# Mutations in a nanobody against a prephenate dehydratase domain-containing protein

The target is a prephenate dehydratase domain-containing protein from Halobacteria.

Target sequence, possibly a single domain: MAKIAYEGPDGTASEEVAAENITDSGKVQGVRIRLEDESFIHLPYTRVYWIRMSEEEGRVDYSSA

Starting nanobody sequence: EVQLVESGGGLVQAGGSLRLSCAASGFTGRFYIMGWYRQAPGKQRVVVASITNAGRIYYANSVKGRFTISRDNAKNTVYLQMNSLKPEDTAVYYCARIGFLFGKMVLNWGQGTQVTVSS

This is the structural model for those sequences.
Amino acid sequence: MAKIAYEGPDGTASEEVAAENITDSGKVQGVRIRLEDESFIHLPYTRVYWIRMSEEEGRVDYSSA
Amino acid sequence: EVQLVESGGGLVQAGGSLRLSCAASGFTGRFYIMGWYRQAPGKQRVVVASITNAGRIYYANSVKGRFTISRDNAKNTVYLQMNSLKPEDTAVYYCARIGFLFGKMVLNWGQGTQVTVSS
Repeated sequence: MAKIAYEGPDGTASEEVAAENITDSGKVQGVRIRLEDESFIHLPYTRVYWIRMSEEEGRVDYSSA
Repeated sequence: EVQLVESGGGLVQAGGSLRLSCAASGFTGRFYIMGWYRQAPGKQRVVVASITNAGRIYYANSVKGRFTISRDNAKNTVYLQMNSLKPEDTAVYYCARIGFLFGKMVLNWGQGTQVTVSS
């Protein structure tokens, strides 16, 4: 699981989601969070405070591309 | 290819100071987070401090008021100024970068630098 902290409408908020549910596709400026109820939060970059990932969740292997 | 090179670790007496540096290369991106993690023997690697390229800063409670993270955008370098060091700060300190590649979140690590605080 990854944790993301951000500035929400009522102050500091956070979500704990699988790392694949935190994305930045480049189609819209900002970070998108997919929630368990299949809704989304879209964050301008300035509203993201921090992200915490486990070492395993953040690992990307480019050798087999 | 993202490369992170740490420096500045060493042996210091309790109450002393060290400054860690992390030079980053091999990437571009609209958004990323640079930070410092530490791992003491037999323990999990935990976040100490982080800073986004939009300027948001985080500190773990155990280091607030003693450690300061900063960055030099021109050099793509992040610093951790560690003051009032305690024996419990002894750990390997890792520079880390969270960014996005093909829309997916990725985490890159440096090799780590040893910080040892003697009583």

Every structure and effect described here is a computed prediction, and none comes from measurement.

## Step 1: p.Arg30His, p.Phe100Asp, p.Gly103Tyr

Problem: The binder's CDR1 Arg30 forms a salt bridge with target Asp24 and touches target Tyr45. In CDR3, Phe100 lies against target Ile22, Thr23, Asp24 and Val31, and Gly103 shares a backbone hydrogen bond with target Asp24. What happens when they become His, Asp and Tyr, respectively?

Solution: Predicted affinity is far lower, with no reliable model of the complex, so the start remains the parent sequence. Asp100 plausibly suits neither the greasy patch nor the nearby acid, though any of the mutations may contribute.

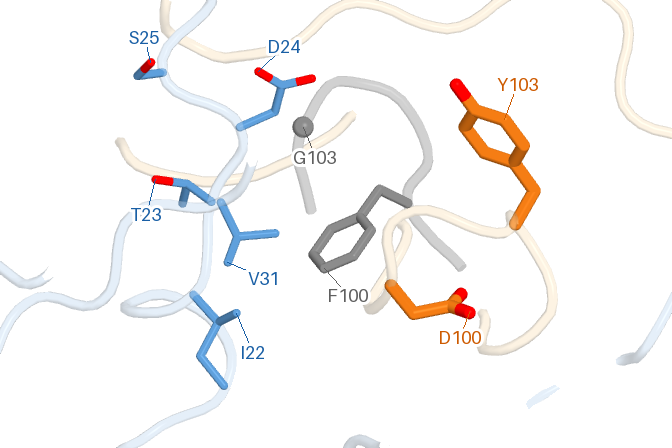
Binder p.Phe100Asp and p.Gly103Tyr near target Ile22, Asp24 and Val31, with old side chains gray, new ones orange and target residues blue. Here and below, any dashes link polar atoms that lie close in one sampled model; only those that persist from model to model count as bonds in the text.

## Step 2: p.Arg30Asp, p.Arg56Leu, p.Leu101Tyr

Problem: Binder Arg30 pairs with target Asp24. CDR2 Arg56 pairs with target Glu7, hydrogen-bonds to the target's Thr46 backbone and touches its Tyr49. CDR3 Leu101 has no lasting contact. How do Asp, Leu and Tyr compare?

Solution: They lower predicted affinity, and the parent sequence stays. The binding geometry is uncertain, but Asp30 could turn attraction to target Asp24 into repulsion.

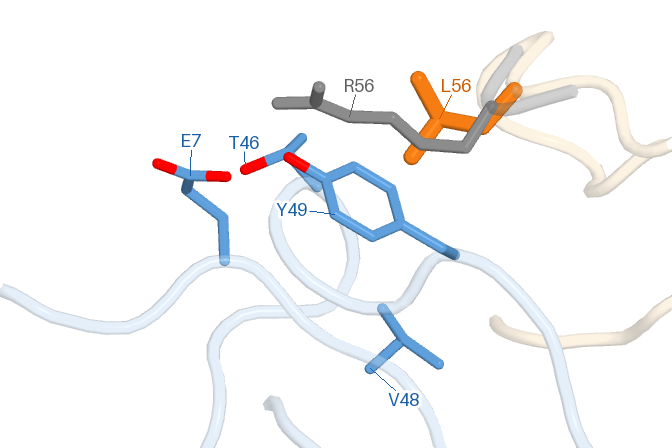
Binder p.Arg56Leu beside target Glu7, Thr46 and Tyr49.

## Step 3: p.Ile98Trp

Problem: CDR3 Ile98 rests against target Ile51. What does Trp do here?

Solution: Predicted affinity is lower, and the mutation is dropped. No dependable pose emerges; the indole ring may be too bulky for this spot.

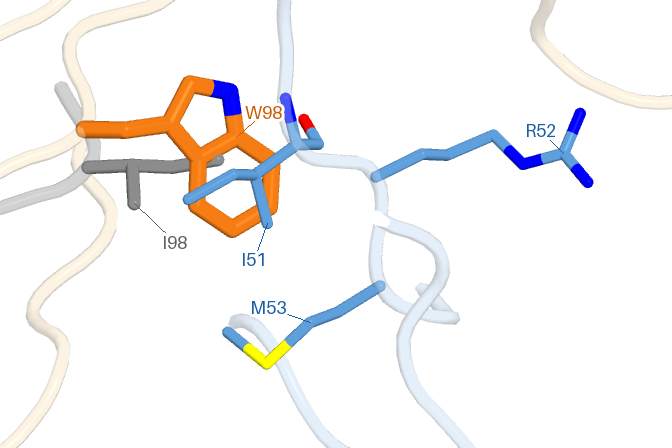
Binder p.Ile98Trp with target Ile51, Arg52 and Met53.

## Step 4: p.Phe31Tyr, p.Thr52Tyr

Problem: CDR1 Phe31 sits among target Val31, Tyr45 and Val48, while CDR2 Thr52 grazes target Val48 and Tyr49. What if both become Tyr?

Solution: The variant has far lower predicted affinity and is set aside. Its placement is unresolved, but a buried hydroxyl at binder position 31 or crowding at 52 could be responsible.

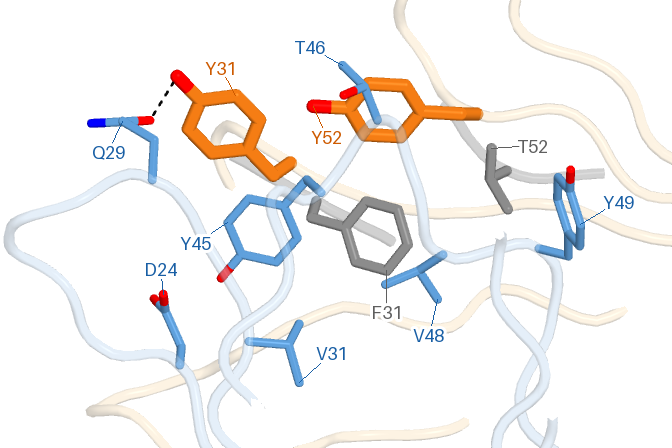
Binder p.Phe31Tyr and p.Thr52Tyr near target Val31, Tyr45, Val48 and Tyr49.

## Step 5: p.Phe31Val, p.Ile33Phe

Problem: In CDR1, Phe31 contacts target Val31, Tyr45 and Val48, and Ile33 contacts target Trp50 and Ile51. What follows from Val at 31 and Phe at 33?

Solution: Predicted affinity falls sharply, leaving the parent sequence in place. No trustworthy structure results. Val may leave a gap while Phe crowds the target strand.

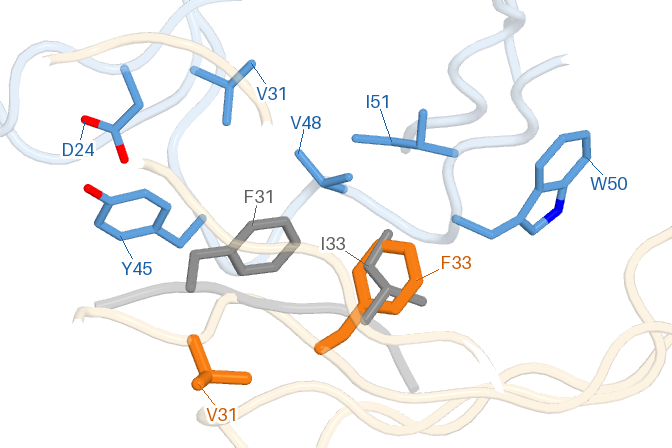
Binder p.Phe31Val and p.Ile33Phe near target Tyr45, Val48, Trp50 and Ile51.

## Step 6: p.Arg56Ser, p.Tyr58Leu, p.Leu101Trp

Problem: In CDR2, Arg56 engages target Glu7, Thr46 and Tyr49, and Tyr58 leans on target Trp50. Binder Leu101 has no regular partner. How do Ser, Leu and Trp fare?

Solution: Predicted affinity is lower, so none is kept. Ser56 retains the bond to the target's Thr46 backbone, Leu58 still meets target Trp50, and Trp101 stays unengaged. Contacts with target Glu7 and Tyr49 disappear, as does framework Arg45's salt bridge to target Glu55, losses that together may explain the decline.

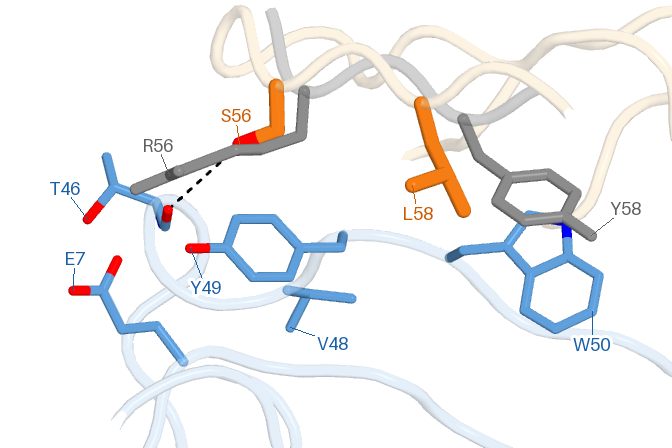
Binder p.Arg56Ser and p.Tyr58Leu with target Glu7, Thr46, Tyr49 and Trp50.

## Step 7: p.Ile98Leu

Problem: Binder Ile98 touches target Ile51. What does its isomer Leu do?

Solution: Predicted affinity is essentially unchanged, and Ile stays. Leu reaches target Met53 as well as Ile51, suggesting that either medium-sized aliphatic side chain fits.

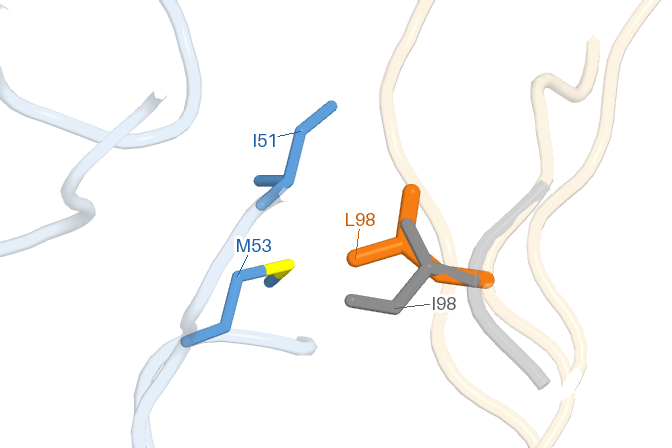
Binder p.Ile98Leu beside target Ile51 and Met53.

## Step 8: p.Ile33Gln

Problem: CDR1 Ile33 lies against Trp50 and Ile51 on a target strand. What is the effect of polar Gln?

Solution: Predicted affinity is higher, and this variant becomes the parent sequence. Gln33 keeps contact with target Trp50 and hydrogen-bonds to the target's Ile51 backbone. Its amide probably satisfies an exposed backbone group, which Ile cannot do. Nearby, binder Phe31 trades target Val31 for Ile51, and binder Arg30 reaches target Gly26.

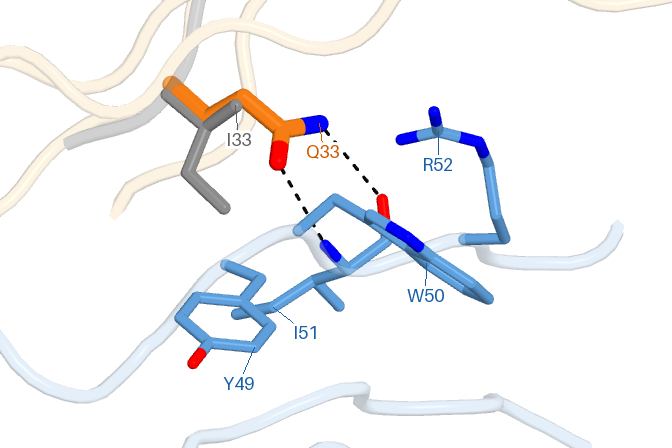
Binder p.Ile33Gln with target Trp50, Ile51 and Arg52.

## Step 9: p.Gln33Ile, p.Thr52Asn

Problem: Binder Gln33 touches target Trp50 and bonds to the Ile51 backbone, while binder Thr52 skims target Val48 and Tyr49. What do Ile and Asn bring?

Solution: The pair gives far lower predicted affinity and is discarded. Asn52 bonds to the backbone of target Tyr45 and Val48, and binder Tyr37 to that of target Ile51. Ile33, however, offers only nonpolar contact, and binder Arg56 loses target Glu7. The new bonds apparently do not compensate.

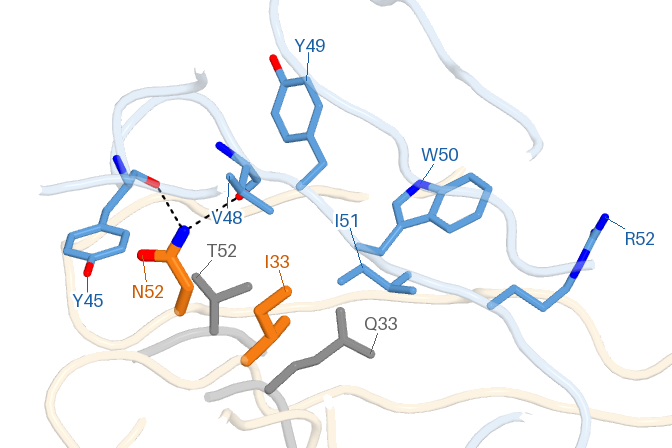
Binder p.Gln33Ile and p.Thr52Asn near target Tyr45, Val48, Trp50 and Ile51.

## Step 10: p.Tyr58Gln, p.Leu101Ile

Problem: Binder Tyr58 rests on target Trp50, and binder Leu101 lacks a consistent contact. What if they become Gln and Ile?

Solution: Predicted affinity stays about level, and the parent sequence is retained. The binder shifts, but Gln58 still meets target Trp50 and Ile101 remains unengaged. A ring at 58 seems dispensable.

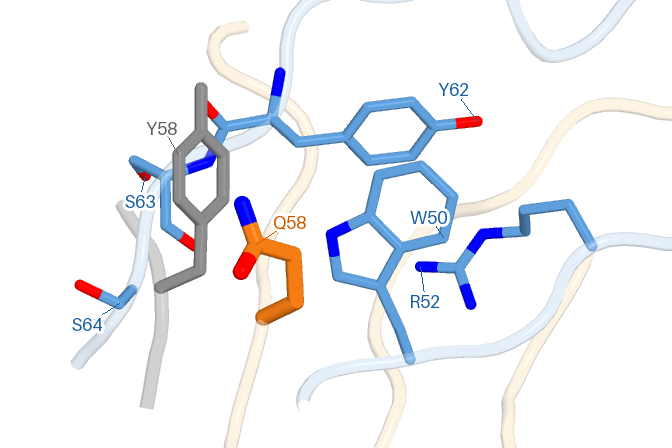
Binder p.Tyr58Gln beside target Trp50 and Arg52.

## Step 11: p.Ala54His, p.Met105Leu

Problem: CDR2 Ala54 touches target Thr46, and CDR3 Met105 nestles among target Ala19, Ile22, Ile51 and Met53. How do His and Leu compare?

Solution: Together they raise predicted affinity, and both enter the parent sequence. His54 spans target Tyr45 and Thr46, while Leu105 keeps the hydrophobic contacts except target Ala19. The larger surface of His or the lower flexibility of Leu may help; this step cannot separate them.

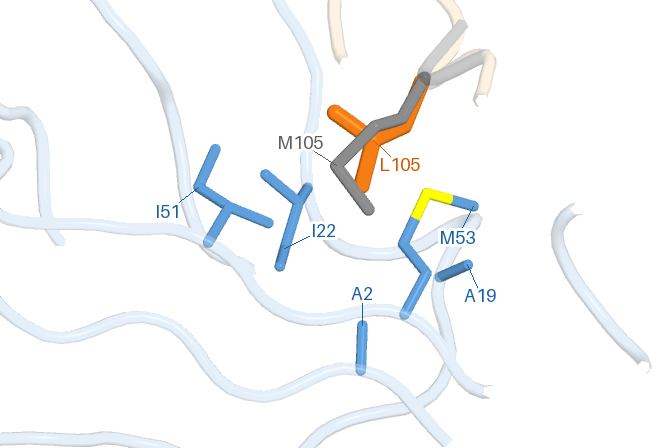
Binder p.Met105Leu among target Ala19, Ile22, Ile51 and Met53.

## Step 12: p.Phe31Met, p.Arg56Lys, p.Leu105Ile

Problem: Binder Phe31 contacts target Tyr45, Val48 and Ile51; Arg56 engages target Glu7, Thr46 and Tyr49; and Leu105 meets target Ile22, Ile51 and Met53. What comes of Met, Lys and Ile?

Solution: Predicted affinity is lower, and the parent sequence stands. Ile105 adds target Ala19, but Met31 has no stable contact, Lys56 keeps only target Tyr49, and binder His54 loses target Thr46. The vacated patch at binder position 31 is a plausible cause.

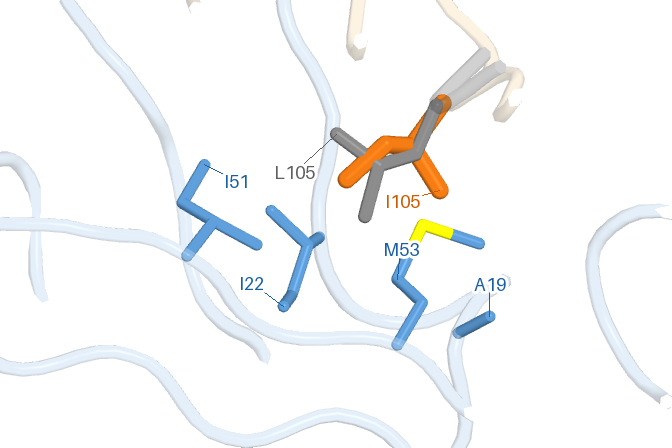
Binder p.Leu105Ile among target Ala19, Ile22, Ile51 and Met53.

## Step 13: p.Phe31Leu, p.Arg56Met, p.Leu107Gln

Problem: Binder Phe31 lies against target Tyr45, Val48 and Ile51, and Arg56 against target Glu7, Thr46 and Tyr49. CDR3 Leu107 touches target Met53 and Gly58. What comes of Leu, Met and Gln?

Solution: Predicted affinity is higher, and all three are carried forward. Leu31 holds target Tyr45 and Val48, and Met56 keeps only target Tyr49. Gln107 still touches target Met53, bonds to the target's Ser54 backbone, and pairs its main chain with those of target Gly58 and Val60. Binder Gln33 also gains a hydrogen bond to target Arg52. This network may outweigh the lost salt bridge to target Glu7, though no mutation is isolated here.

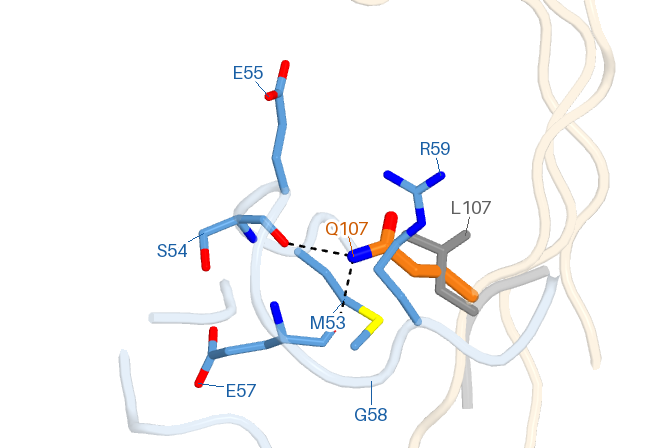
Binder p.Leu107Gln with target Met53, Ser54 and Gly58.

## Step 14: p.Gln107Gly

Problem: Binder Gln107 engages target Met53, Ser54, Gly58 and Val60. What happens with Gly, which has no side chain?

Solution: Predicted affinity drops, so Gln stays. Gly107 only brushes target Met53, Gly58 and Arg59, and binder Gln33, Val47 and Ser50 all lose target Arg52. The Gln side chain probably helps hold this region in register.

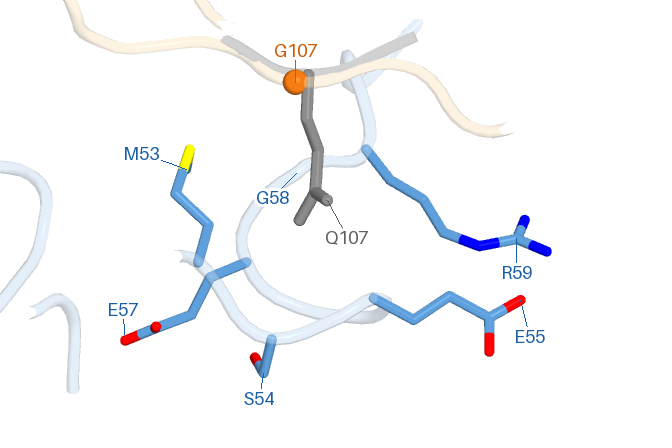
Binder p.Gln107Gly with target Met53, Ser54, Gly58 and Arg59.

## Step 15: p.Arg30Gln, p.Leu31Tyr, p.Asn108Ser

Problem: Binder Arg30 pairs with target Asp24 and hydrogen-bonds to target Tyr45. Leu31 meets target Tyr45 and Val48, and CDR3 Asn108 grazes target Val60 and Asp61. How do Gln, Tyr and Ser fare?

Solution: Far lower predicted affinity rules this variant out. The complex cannot be modelled with confidence, but Gln cannot form the salt bridge, and Tyr31 may be a poor fit, as suspected in step 4.

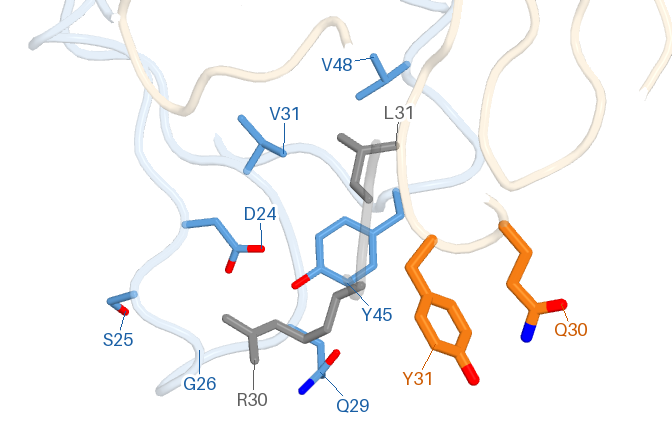
Binder p.Arg30Gln and p.Leu31Tyr, overlaid on the parent's pose, near target Asp24, Tyr45 and Val48.

## Step 16: p.Arg30Ser, p.Leu31Phe, p.Gln33Ile

Problem: In CDR1, Arg30 engages target Asp24 and Tyr45, Leu31 touches target Tyr45 and Val48, and Gln33 bonds to target Ile51 and Arg52. What do Ser, Phe and Ile do?

Solution: Predicted affinity is much lower, and the parent sequence is kept. The binder moves, and Phe31 adds target Val31, but Ser30 hardly reaches the target and Ile33 makes only nonpolar contact. Losing these polar links probably outweighs the contacts gained elsewhere.

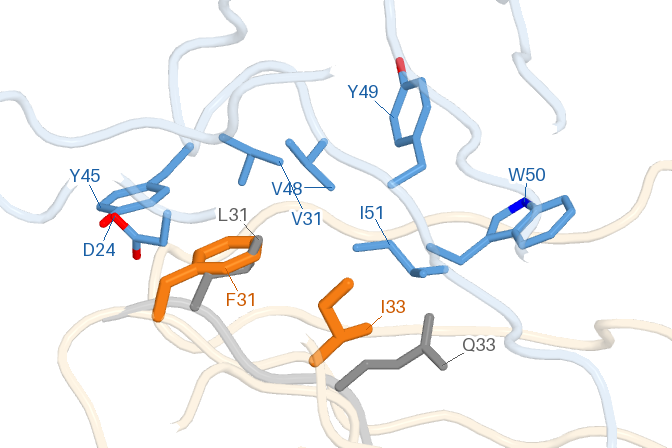
Binder p.Leu31Phe and p.Gln33Ile near target Val31, Tyr45, Trp50 and Ile51.

## Step 17: p.Arg30Asn, p.Gln33Ile, p.Thr52Asn

Problem: Binder Arg30 bonds to target Asp24 and Tyr45, and Gln33 to target Ile51 and Arg52. Thr52 lightly touches target Val48 and Tyr49. What if they become Asn, Ile and Asn?

Solution: Predicted affinity falls steeply, and none is adopted. In a shifted pose, Asn30 keeps only target Tyr45, and Ile33 rests on target Trp50 and Ile51. Asn52 bonds to the target backbone as in step 9, seemingly too little to replace the CDR1 bonds.

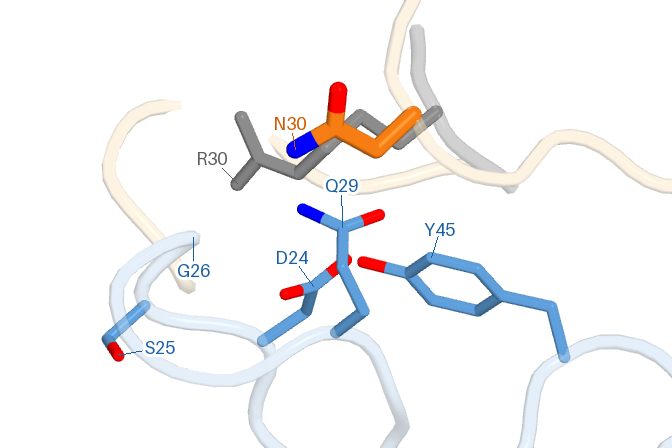
Binder p.Arg30Asn beside target Asp24 and Tyr45.

## Step 18: p.Ser50Arg, p.Phe100Thr

Problem: CDR2 Ser50 hydrogen-bonds to target Arg52, and CDR3 Phe100 covers target Ile22, Thr23, Asp24 and Val31. What is the effect of Arg and Thr?

Solution: The result is far lower predicted affinity, and the parent sequence remains. No pose is convincing, but Arg50 may repel target Arg52, and Thr100 may leave the ring's patch uncovered.

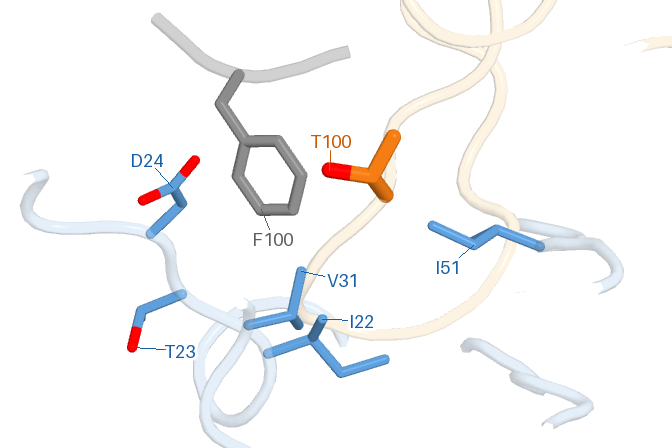
Binder p.Phe100Thr, overlaid on the parent's pose, near target Ile22, Thr23, Asp24 and Val31.

## Step 19: p.Tyr58Gly, p.Leu105Arg, p.Gln107Tyr

Problem: Binder Tyr58 touches target Trp50, Leu105 now meets target Ala19, Ile22, Ile51 and Met53, and Gln107 bonds to target Ser54, Gly58 and Val60. How do Gly, Arg and Tyr compare?

Solution: Predicted affinity is far lower, and the variant is dropped. Its contacts cannot be assigned reliably. Burying charged Arg105 in a hydrophobic pocket is one likely cost, though the other mutations may add to it.

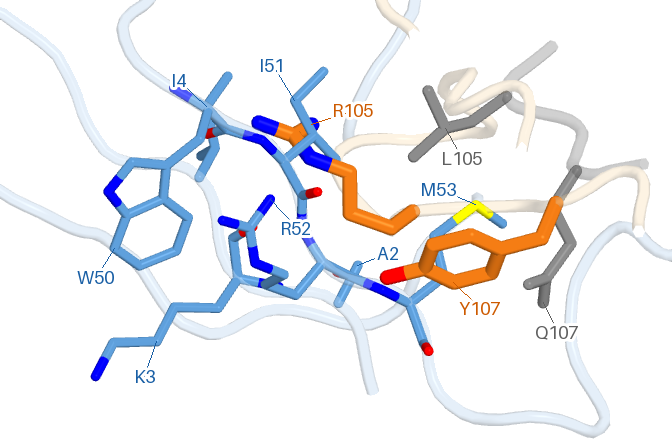
Binder p.Leu105Arg and p.Gln107Tyr, overlaid on the parent's pose, near target Ile51, Arg52 and Met53.

## The final design: p.Phe31Leu, p.Ile33Gln, p.Ala54His, p.Arg56Met, p.Met105Leu, p.Leu107Gln

The best design is the variant from step 13. Its predicted affinity is far higher than the start's, and its interface is modelled with confidence.

Final sequence: EVQLVESGGGLVQAGGSLRLSCAASGFTGRLYQMGWYRQAPGKQRVVVASITNHGMIYYANSVKGRFTISRDNAKNTVYLQMNSLKPEDTAVYYCARIGFLFGKLVQNWGQGTQVTVSS

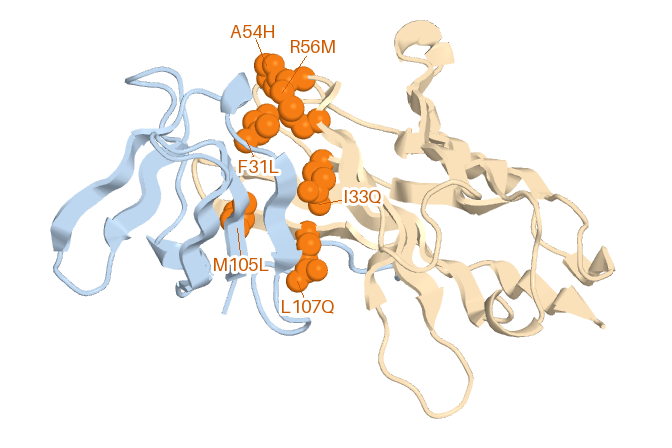
The final complex, with the target pale blue, the binder pale orange and side chains that differ from the start as orange spheres.

## What this target wants from a binder

The predictions favor hydrophobic contact combined with hydrogen bonds to the target's backbone. The clearest evidence, from single mutations, supports binder Gln33 beside target Ile51 and Arg52, and binder Gln107 along the target loop from Ser54 to Val60.

Combined mutations suggest keeping binder Arg30 opposite target Asp24, Leu31 and His54 around target Tyr45, Phe100 over target Ile22 and Val31, and Leu105 against target Ile51 and Met53. Binder position 98 accepts Ile or Leu, 56 can do without a positive charge, and 58 and 101 show some tolerance.

The predictions disfavor Trp98, Gly107 and a return to Ile33 in the binder. With less certainty about individual causes, they also disfavor replacing Arg30, putting Tyr or Val at 31, putting a small polar residue at 100, or introducing Arg at 50 or 105.